The target is a DUF1566 domain-containing protein from Pseudidiomarina: MKKFILITLLFVWTSPTLACNSPWEKCWAGQEFKDNKCSAEVQRMSAYEAKQWLQENPQWRLPSAEELKQYFLSSNADHLRQLAAEQGVSAVLSGDVMQHGNELLAVSVNIQNGEVELQPWRQPLLVLWRKTSW

The starting design is a 91-residue minibinder: SEEARARRRELRRIIRRTVSDLVRVQRIKRRARQNGQENDEATRAEIREIKRRIERNIAYLERNAPSGDERIRRALRLAKRAFRIVFSEDQ

In silico complex, binder last:
């Protein structure tokens, strides 16, 4: 009797704390986390637009392509994959950039198959912010 | 036809590999800059080997990409542009 009560109490306390401690945003850029759901319209952004946004929001960054591939293998990202699939969109902007002078290409990850792709600098893509430091 | 679909799947796989190699070269260059190792011969040799692989894959794609497959041809154009961007610093 006492062992079951202690196990239950420990489980309840640890689970909510772990769920709140993540460097990843819960929702796609443009959405709001409300009532345990991501709602509102997804705001697709190009690498050009994301770079401008980050100048004003330095606590956030774009994840690397490798970080995106790994995160979207986890169950923590299942709701994000489902939302993207519902909109028929799979390409997510990464922080990896190909640049020489004024020539720029963005790197994206297709989160349905894990493929790395190249995109024009102004191509609107899904964006998931990640904290700069954690 | 099934043969045509299989060929397109192969070409897409080679494009994916080529893009991955381009991104890998940029990662290697960035790490080398951070560590002060841009002139390290082992690093330069690794980049040269990956560059040769990218060149072979682009040449293969140029010979084999169907004129009617705009997705493959667009991806190839972007990969060739990325190649010029990534390796223009070697001048």
């Amino acid at each position: 009797m006492k062992k079951f009560i202690l196990i239950t109490l420990l489980f309840v306390w640890t689970s909510p704390t772990l769920a709140c401690n993540s460097p990843w945003e819960k929702c796609w850029a443009g959405q709001e986390f409300k009532d345990n759901k991501c709602s509102a319209e997804v705001q697709r952004m190009s690498a050009y637009e994301a770079k401008q946004w980050l100048q004003e929001n330095p606590q956030w960054r774009l994840p690397s392509a490798e970080e995106l591939k790994q995160y979207f293998l986890s169950s923590n990202a299942d709701h994000l994959r489902q939302l993207a699939a519902e909109q028929g969109v799979s390409a997510v902007l990464s922080g990896d950039v190909m640049q020489h002078g004024n020539e720029l290409l963005a790197v994206s990850v297709n989160i349905q198959n894990g493929e790395v792709e190249l995109q024009p600098w102004r191509q609107p893509l899904l964006v998931l912010w990640r904290k700069t430091s954690w | 036809s099934e043969e045509a679909r299989a060929r397109r799947r192969e070409l897409r796989r080679i494009i994916r590999r080529t893009v991955s190699d381009l991104v890998r070269v940029q990662r290697i260059k960035r790490r080398a800059r951070q560590n002060g190792q841009e002139n390290d011969e082992a690093t330069r040799a690794e980049i040269r080997e990956i560059k040769r692989r990218i060149e072979r894959n682009i040449a293969y794609l140029e010979r084999n990409a169907p004129s009617g497959d705009e997705r493959i041809r667009r991806a190839l154009r972007l990969a060739k542009r990325a190649f010029r961007i990534v390796f223009s610093e070697d001048q």

The site consists mainly of target strands spanning Val97 to Leu118. From the binder's first helix, Val19, Val23 and Gln26 pack against it, while Arg16 and Arg30 form salt bridges to target Glu115 and Asp96. The third helix contributes Leu78, Arg81, Ala82, Ile85, Val86 and Ser88. All structures and binding effects here are predictions, and none has been measured. Each candidate is compared with its parent, the best design so far.

Does L78R make the binder stick better in the prediction? No, predicted binding is far worse. Binder Leu78 packs against target Leu118, but with arginine there, no reliable pose emerges. A charged group is probably a poor partner for this nonpolar side chain.

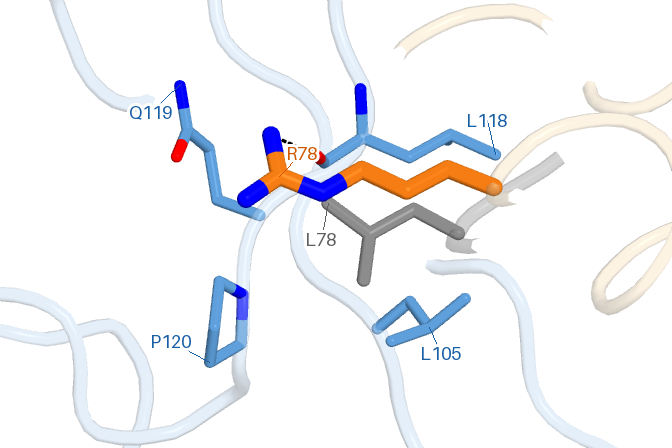
L78R is shown by target Leu105, Leu118 and Pro120, with the old side chain gray, the new one orange and target residues blue. Each close-up shows one of several predicted models, with close polar atoms joined by dashes; the text counts only contacts that most of the models share.

Is the L78A candidate predicted to bind worse than the parent? Yes, much worse. Its placement on the target is also uncertain. Alanine adds no charge but is likely too short to replace leucine's contact with target Leu118.

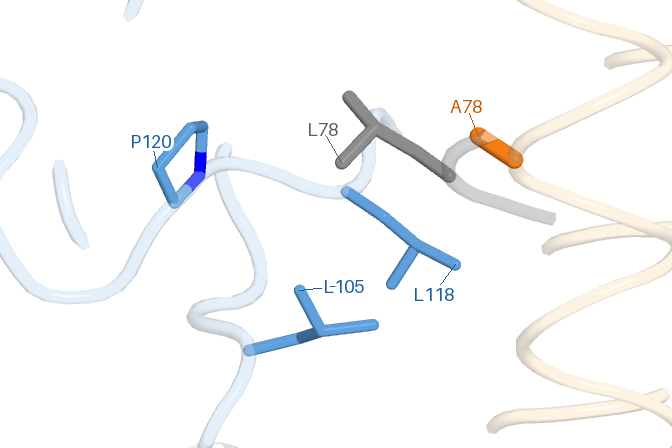
L78A is shown with target Leu105, Leu118 and Pro120.

Does L78K gain or lose predicted affinity? It loses a great deal. The leucine contact with target Leu118 gives way to an unresolved binding mode. Lysine has a hydrocarbon stem, but its flexibility and charged tip seem unsuitable here.

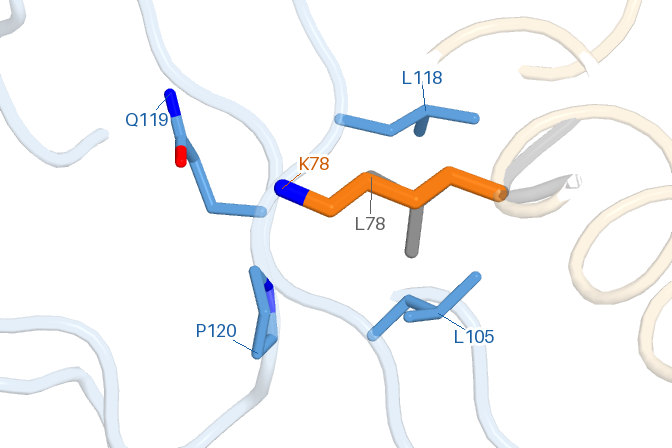
L78K is laid onto the parent's pose near target Leu105, Leu118 and Pro120.

Does E89L strengthen or weaken the modelled complex? It weakens it. Binder Glu89 only grazes target His100, and leucine makes no lasting contact. A polar residue may suit this edge better, though so small a contact change hardly explains the loss.

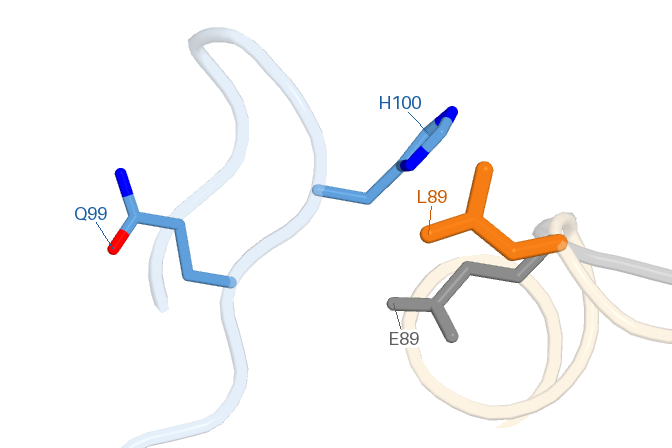
E89L is shown with target Gln99 and His100.

Is V19L expected to improve binding? No, predicted binding falls sharply. Binder Val19 rests on target Val116, Glu117 and Leu118, whereas the leucine candidate has no dependable pose. Leucine branches farther from the backbone, which may spoil a close fit against the strand.

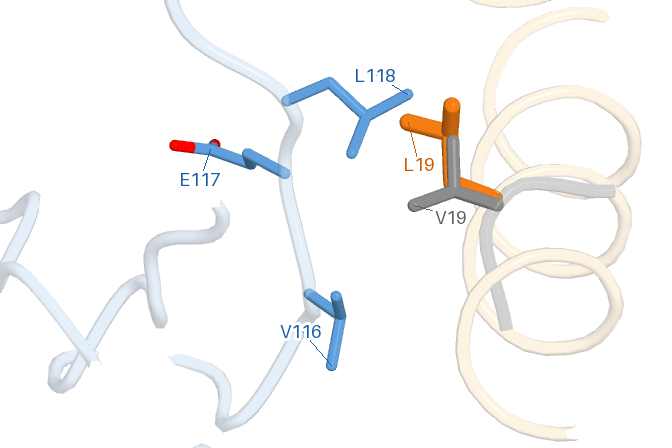
V19L is shown with target Val116, Glu117 and Leu118.

Is V86P a poorer binder than the parent in the model? Yes, by a wide margin. Binder Val86 packs on target Met98; proline has no consistent target contact, and the binder sits differently. Proline lacks a backbone amide hydrogen and may distort the third helix.

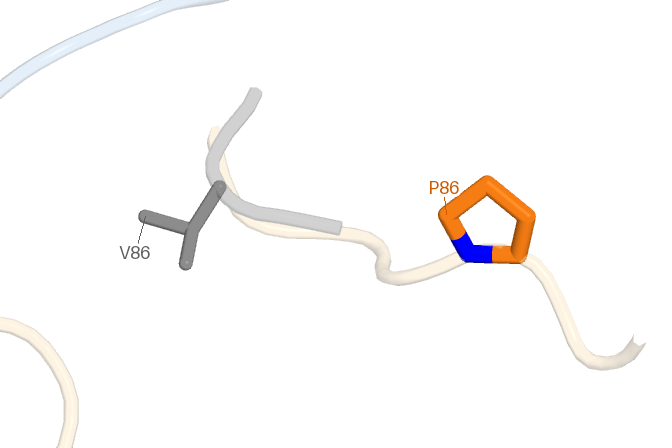
V86P is shown with the old binder laid onto the new pose and no target residue close enough to draw.

Does the L78F candidate gain or lose computed affinity? It loses heavily. Phenylalanine keeps the position nonpolar, yet the model cannot place the binder with confidence. Alongside the other substitutions here, this suggests that the space by target Leu118 calls for leucine's size and shape as well as its hydrophobicity.

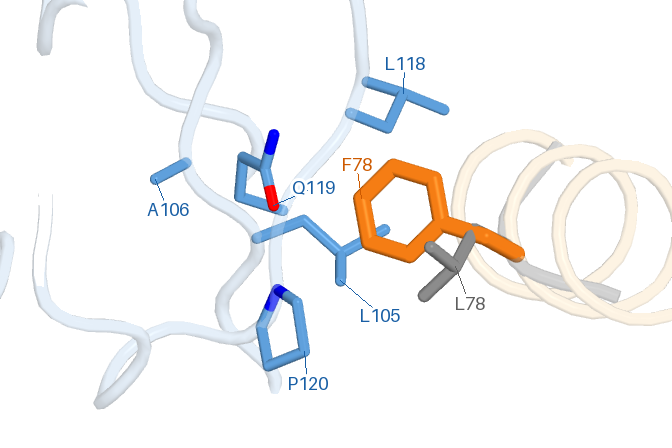
L78F is laid onto the parent's pose near target Leu105, Leu118 and Pro120.

Does Q26N strengthen or weaken the predicted complex? It strengthens it. Binder Gln26 simply packs on target Met98, while asparagine keeps that contact and adds a hydrogen bond to the backbone of target Val97. The new bond appears to outweigh losing the salt bridge between binder Arg30 and target Asp96. Q26N is carried forward in the new parent.

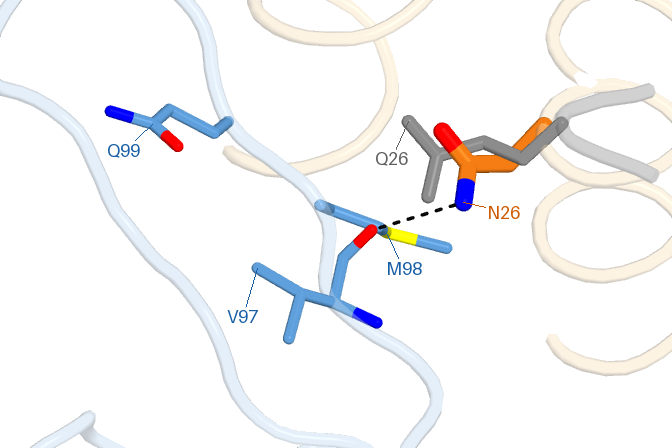
Q26N is shown with target Val97, Met98 and Gln99.

Does I85L help the binder hold on in the model? No, predicted binding is much worse. Binder Ile85 nestles among target Met98, Gln99, His100, Glu103 and Leu105. Leucine instead meets target Ala65, Glu66 and Val116 in a different pose. Since the two side chains are isomers, the original patch probably depends on isoleucine's branching.

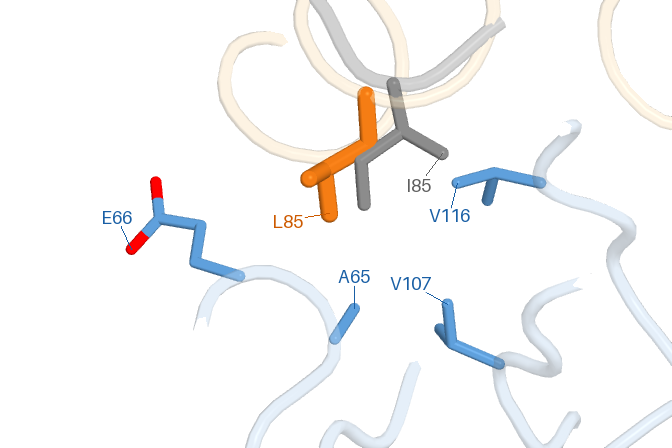
I85L is shown by target Ala65, Glu66 and Val116, with the old binder laid onto the new pose.

Is R16S expected to bind worse than the parent? No, it is predicted to bind better. Serine gives up arginine's salt bridge to target Glu115, but still packs there and hydrogen-bonds to the backbone of target Val116. Binder Arg12 takes over the salt bridge.

Farther away, binder Val23 gains contact with target Asp96, binder Ala82 switches from target Met98 to Leu118, and binder Val86 leaves Met98. The small side chain may let the helices settle more favorably. R16S joins Q26N in the parent.

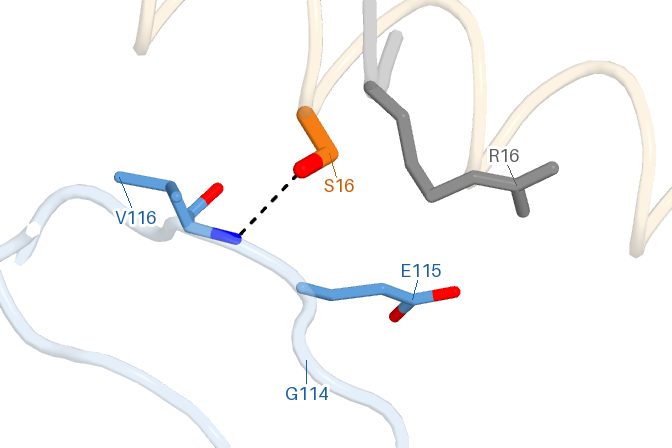
R16S is shown with target Gly114, Glu115 and Val116.

Does V19I gain or lose affinity in the prediction? Neither; predicted affinity is about the same. Isoleucine covers target Val116, Glu117 and Leu118 just as valine does. Both branch at the beta carbon, unlike leucine, which suggests that shape matters more than an extra carbon. The parent keeps Val19.

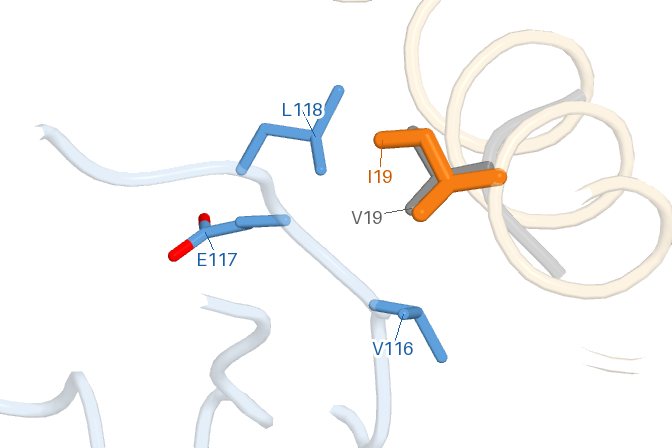
V19I is shown with target Val116, Glu117 and Leu118.

Does S16L strengthen or weaken the computed complex? It weakens it. Leucine still touches target Glu115 but cannot make serine's hydrogen bond to the Val116 backbone. Binder Val86 returns to target Met98, while binder Val23 and Ala82 lose target Asp96 and Leu118, respectively. The extra bulk seems to undo much of the fit that serine allows.

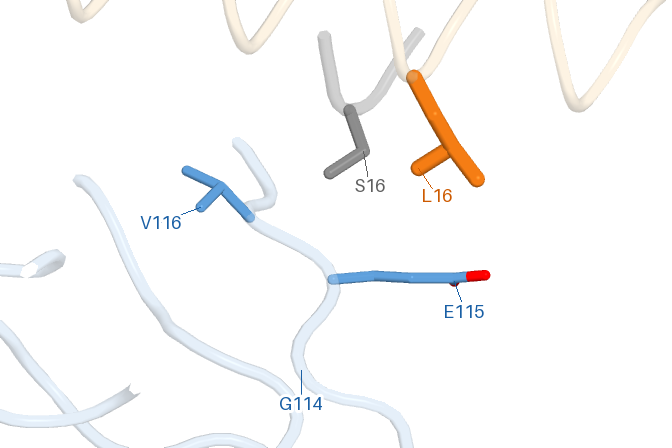
S16L is shown with target Gly114, Glu115 and Val116.

Does Q34A make the modelled binder stick better? No, predicted binding stays roughly where it was. Neither glutamine nor alanine at this first-helix position keeps contact with the target, so little change is unsurprising. The parent retains Gln34.

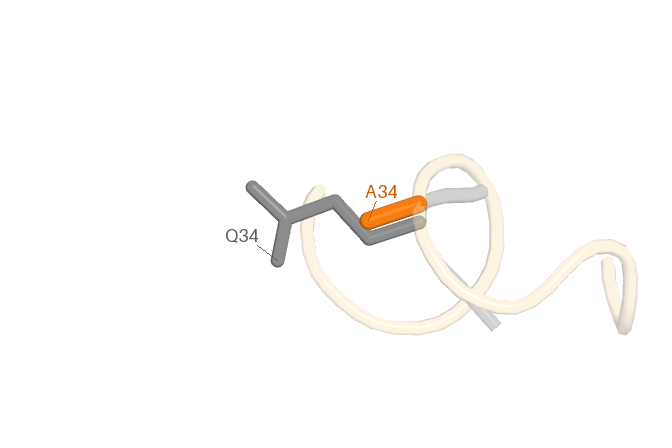
Q34A is shown with no target residue close enough to draw.

Is the N26R candidate predicted to bind worse than the parent? No, they are comparable. Arginine preserves asparagine's hydrogen bond to the target Val97 backbone, adds another to the Gln99 backbone and packs on Met98. However, binder Arg81 loses its bond to the target Leu104 backbone, which may cancel the benefit. Asn26 stays.

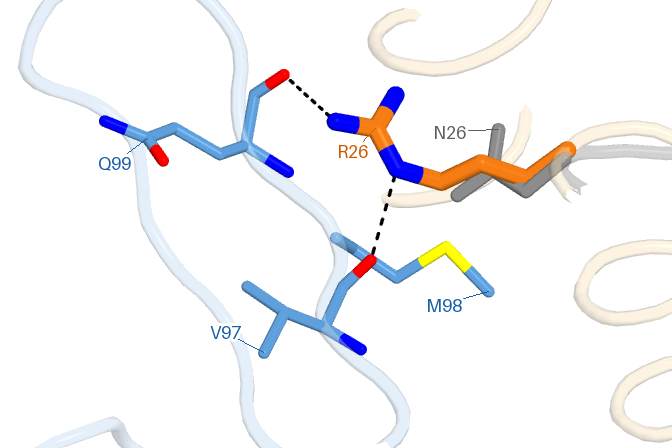
N26R is shown with target Val97, Met98 and Gln99.

Does S20D gain or lose modelled affinity? It loses affinity. Binder Ser20 only brushes target Lys69 and Val116, whereas aspartate forms a salt bridge with Lys69. That new contact alone does not explain the loss; stripping water from a carboxylate near nonpolar Val116 may cost more than the pairing returns.

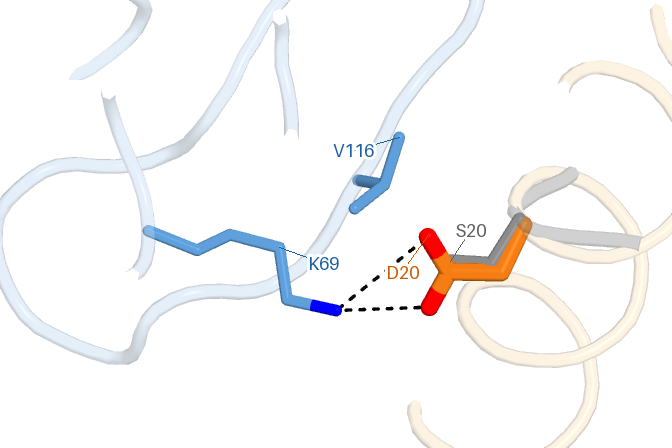
S20D is shown with target Lys69 and Val116.

Does S16H strengthen or weaken the complex in the prediction? It weakens it greatly. Histidine packs on target Glu115 without serine's hydrogen bond to the Val116 backbone. Binder Arg12 loses its salt bridge to Glu115, and binder Val23 and Ala82 part from target Asp96 and Leu118. Like arginine and leucine, histidine is probably too large for the arrangement serine permits.

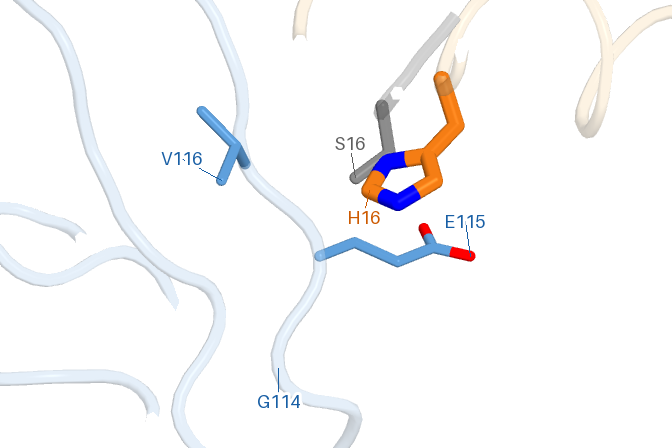
S16H is shown with target Gly114, Glu115 and Val116.

The best design overall carries R16S/Q26N and is predicted to bind far better than the start, with a confidently modelled interface: SEEARARRRELRRIISRTVSDLVRVNRIKRRARQNGQENDEATRAEIREIKRRIERNIAYLERNAPSGDERIRRALRLAKRAFRIVFSEDQ

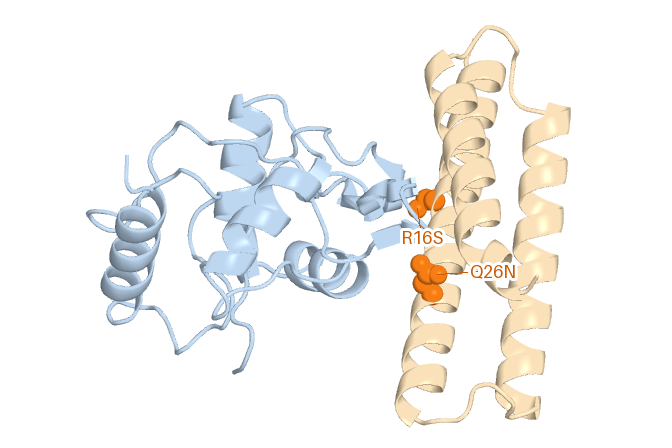
The final complex is shown with the target pale blue, the binder pale orange and the side chains that differ from the start as orange spheres.

Against this target, the predictions favor closely fitted aliphatic side chains. These are leucine at binder position 78 against target Leu118, valine or isoleucine at 19 along target Val116 to Leu118, and isoleucine at 85 in the patch around target Met98 and Leu105. Binder Val23 and Ala82 complete the packing.

The predictions also favor hydrogen bonds to the target's strand backbone, from a small serine at binder position 16 to Val116 and from asparagine or arginine at 26 to Val97. In the final model, binder Arg81 bonds to the target Leu104 backbone and binder Ser88 to target His100, while binder Arg12 and Arg27 pair with target Glu115 and Asp96.

They disfavor bulk at binder position 16, leucine at 19, 85 or 89, proline at 86, aspartate at 20, and charged, tiny or aromatic replacements at 78. An added salt bridge or a seemingly conservative swap is no guarantee of better predicted binding, so each mutation is best judged by its effect on the whole interface.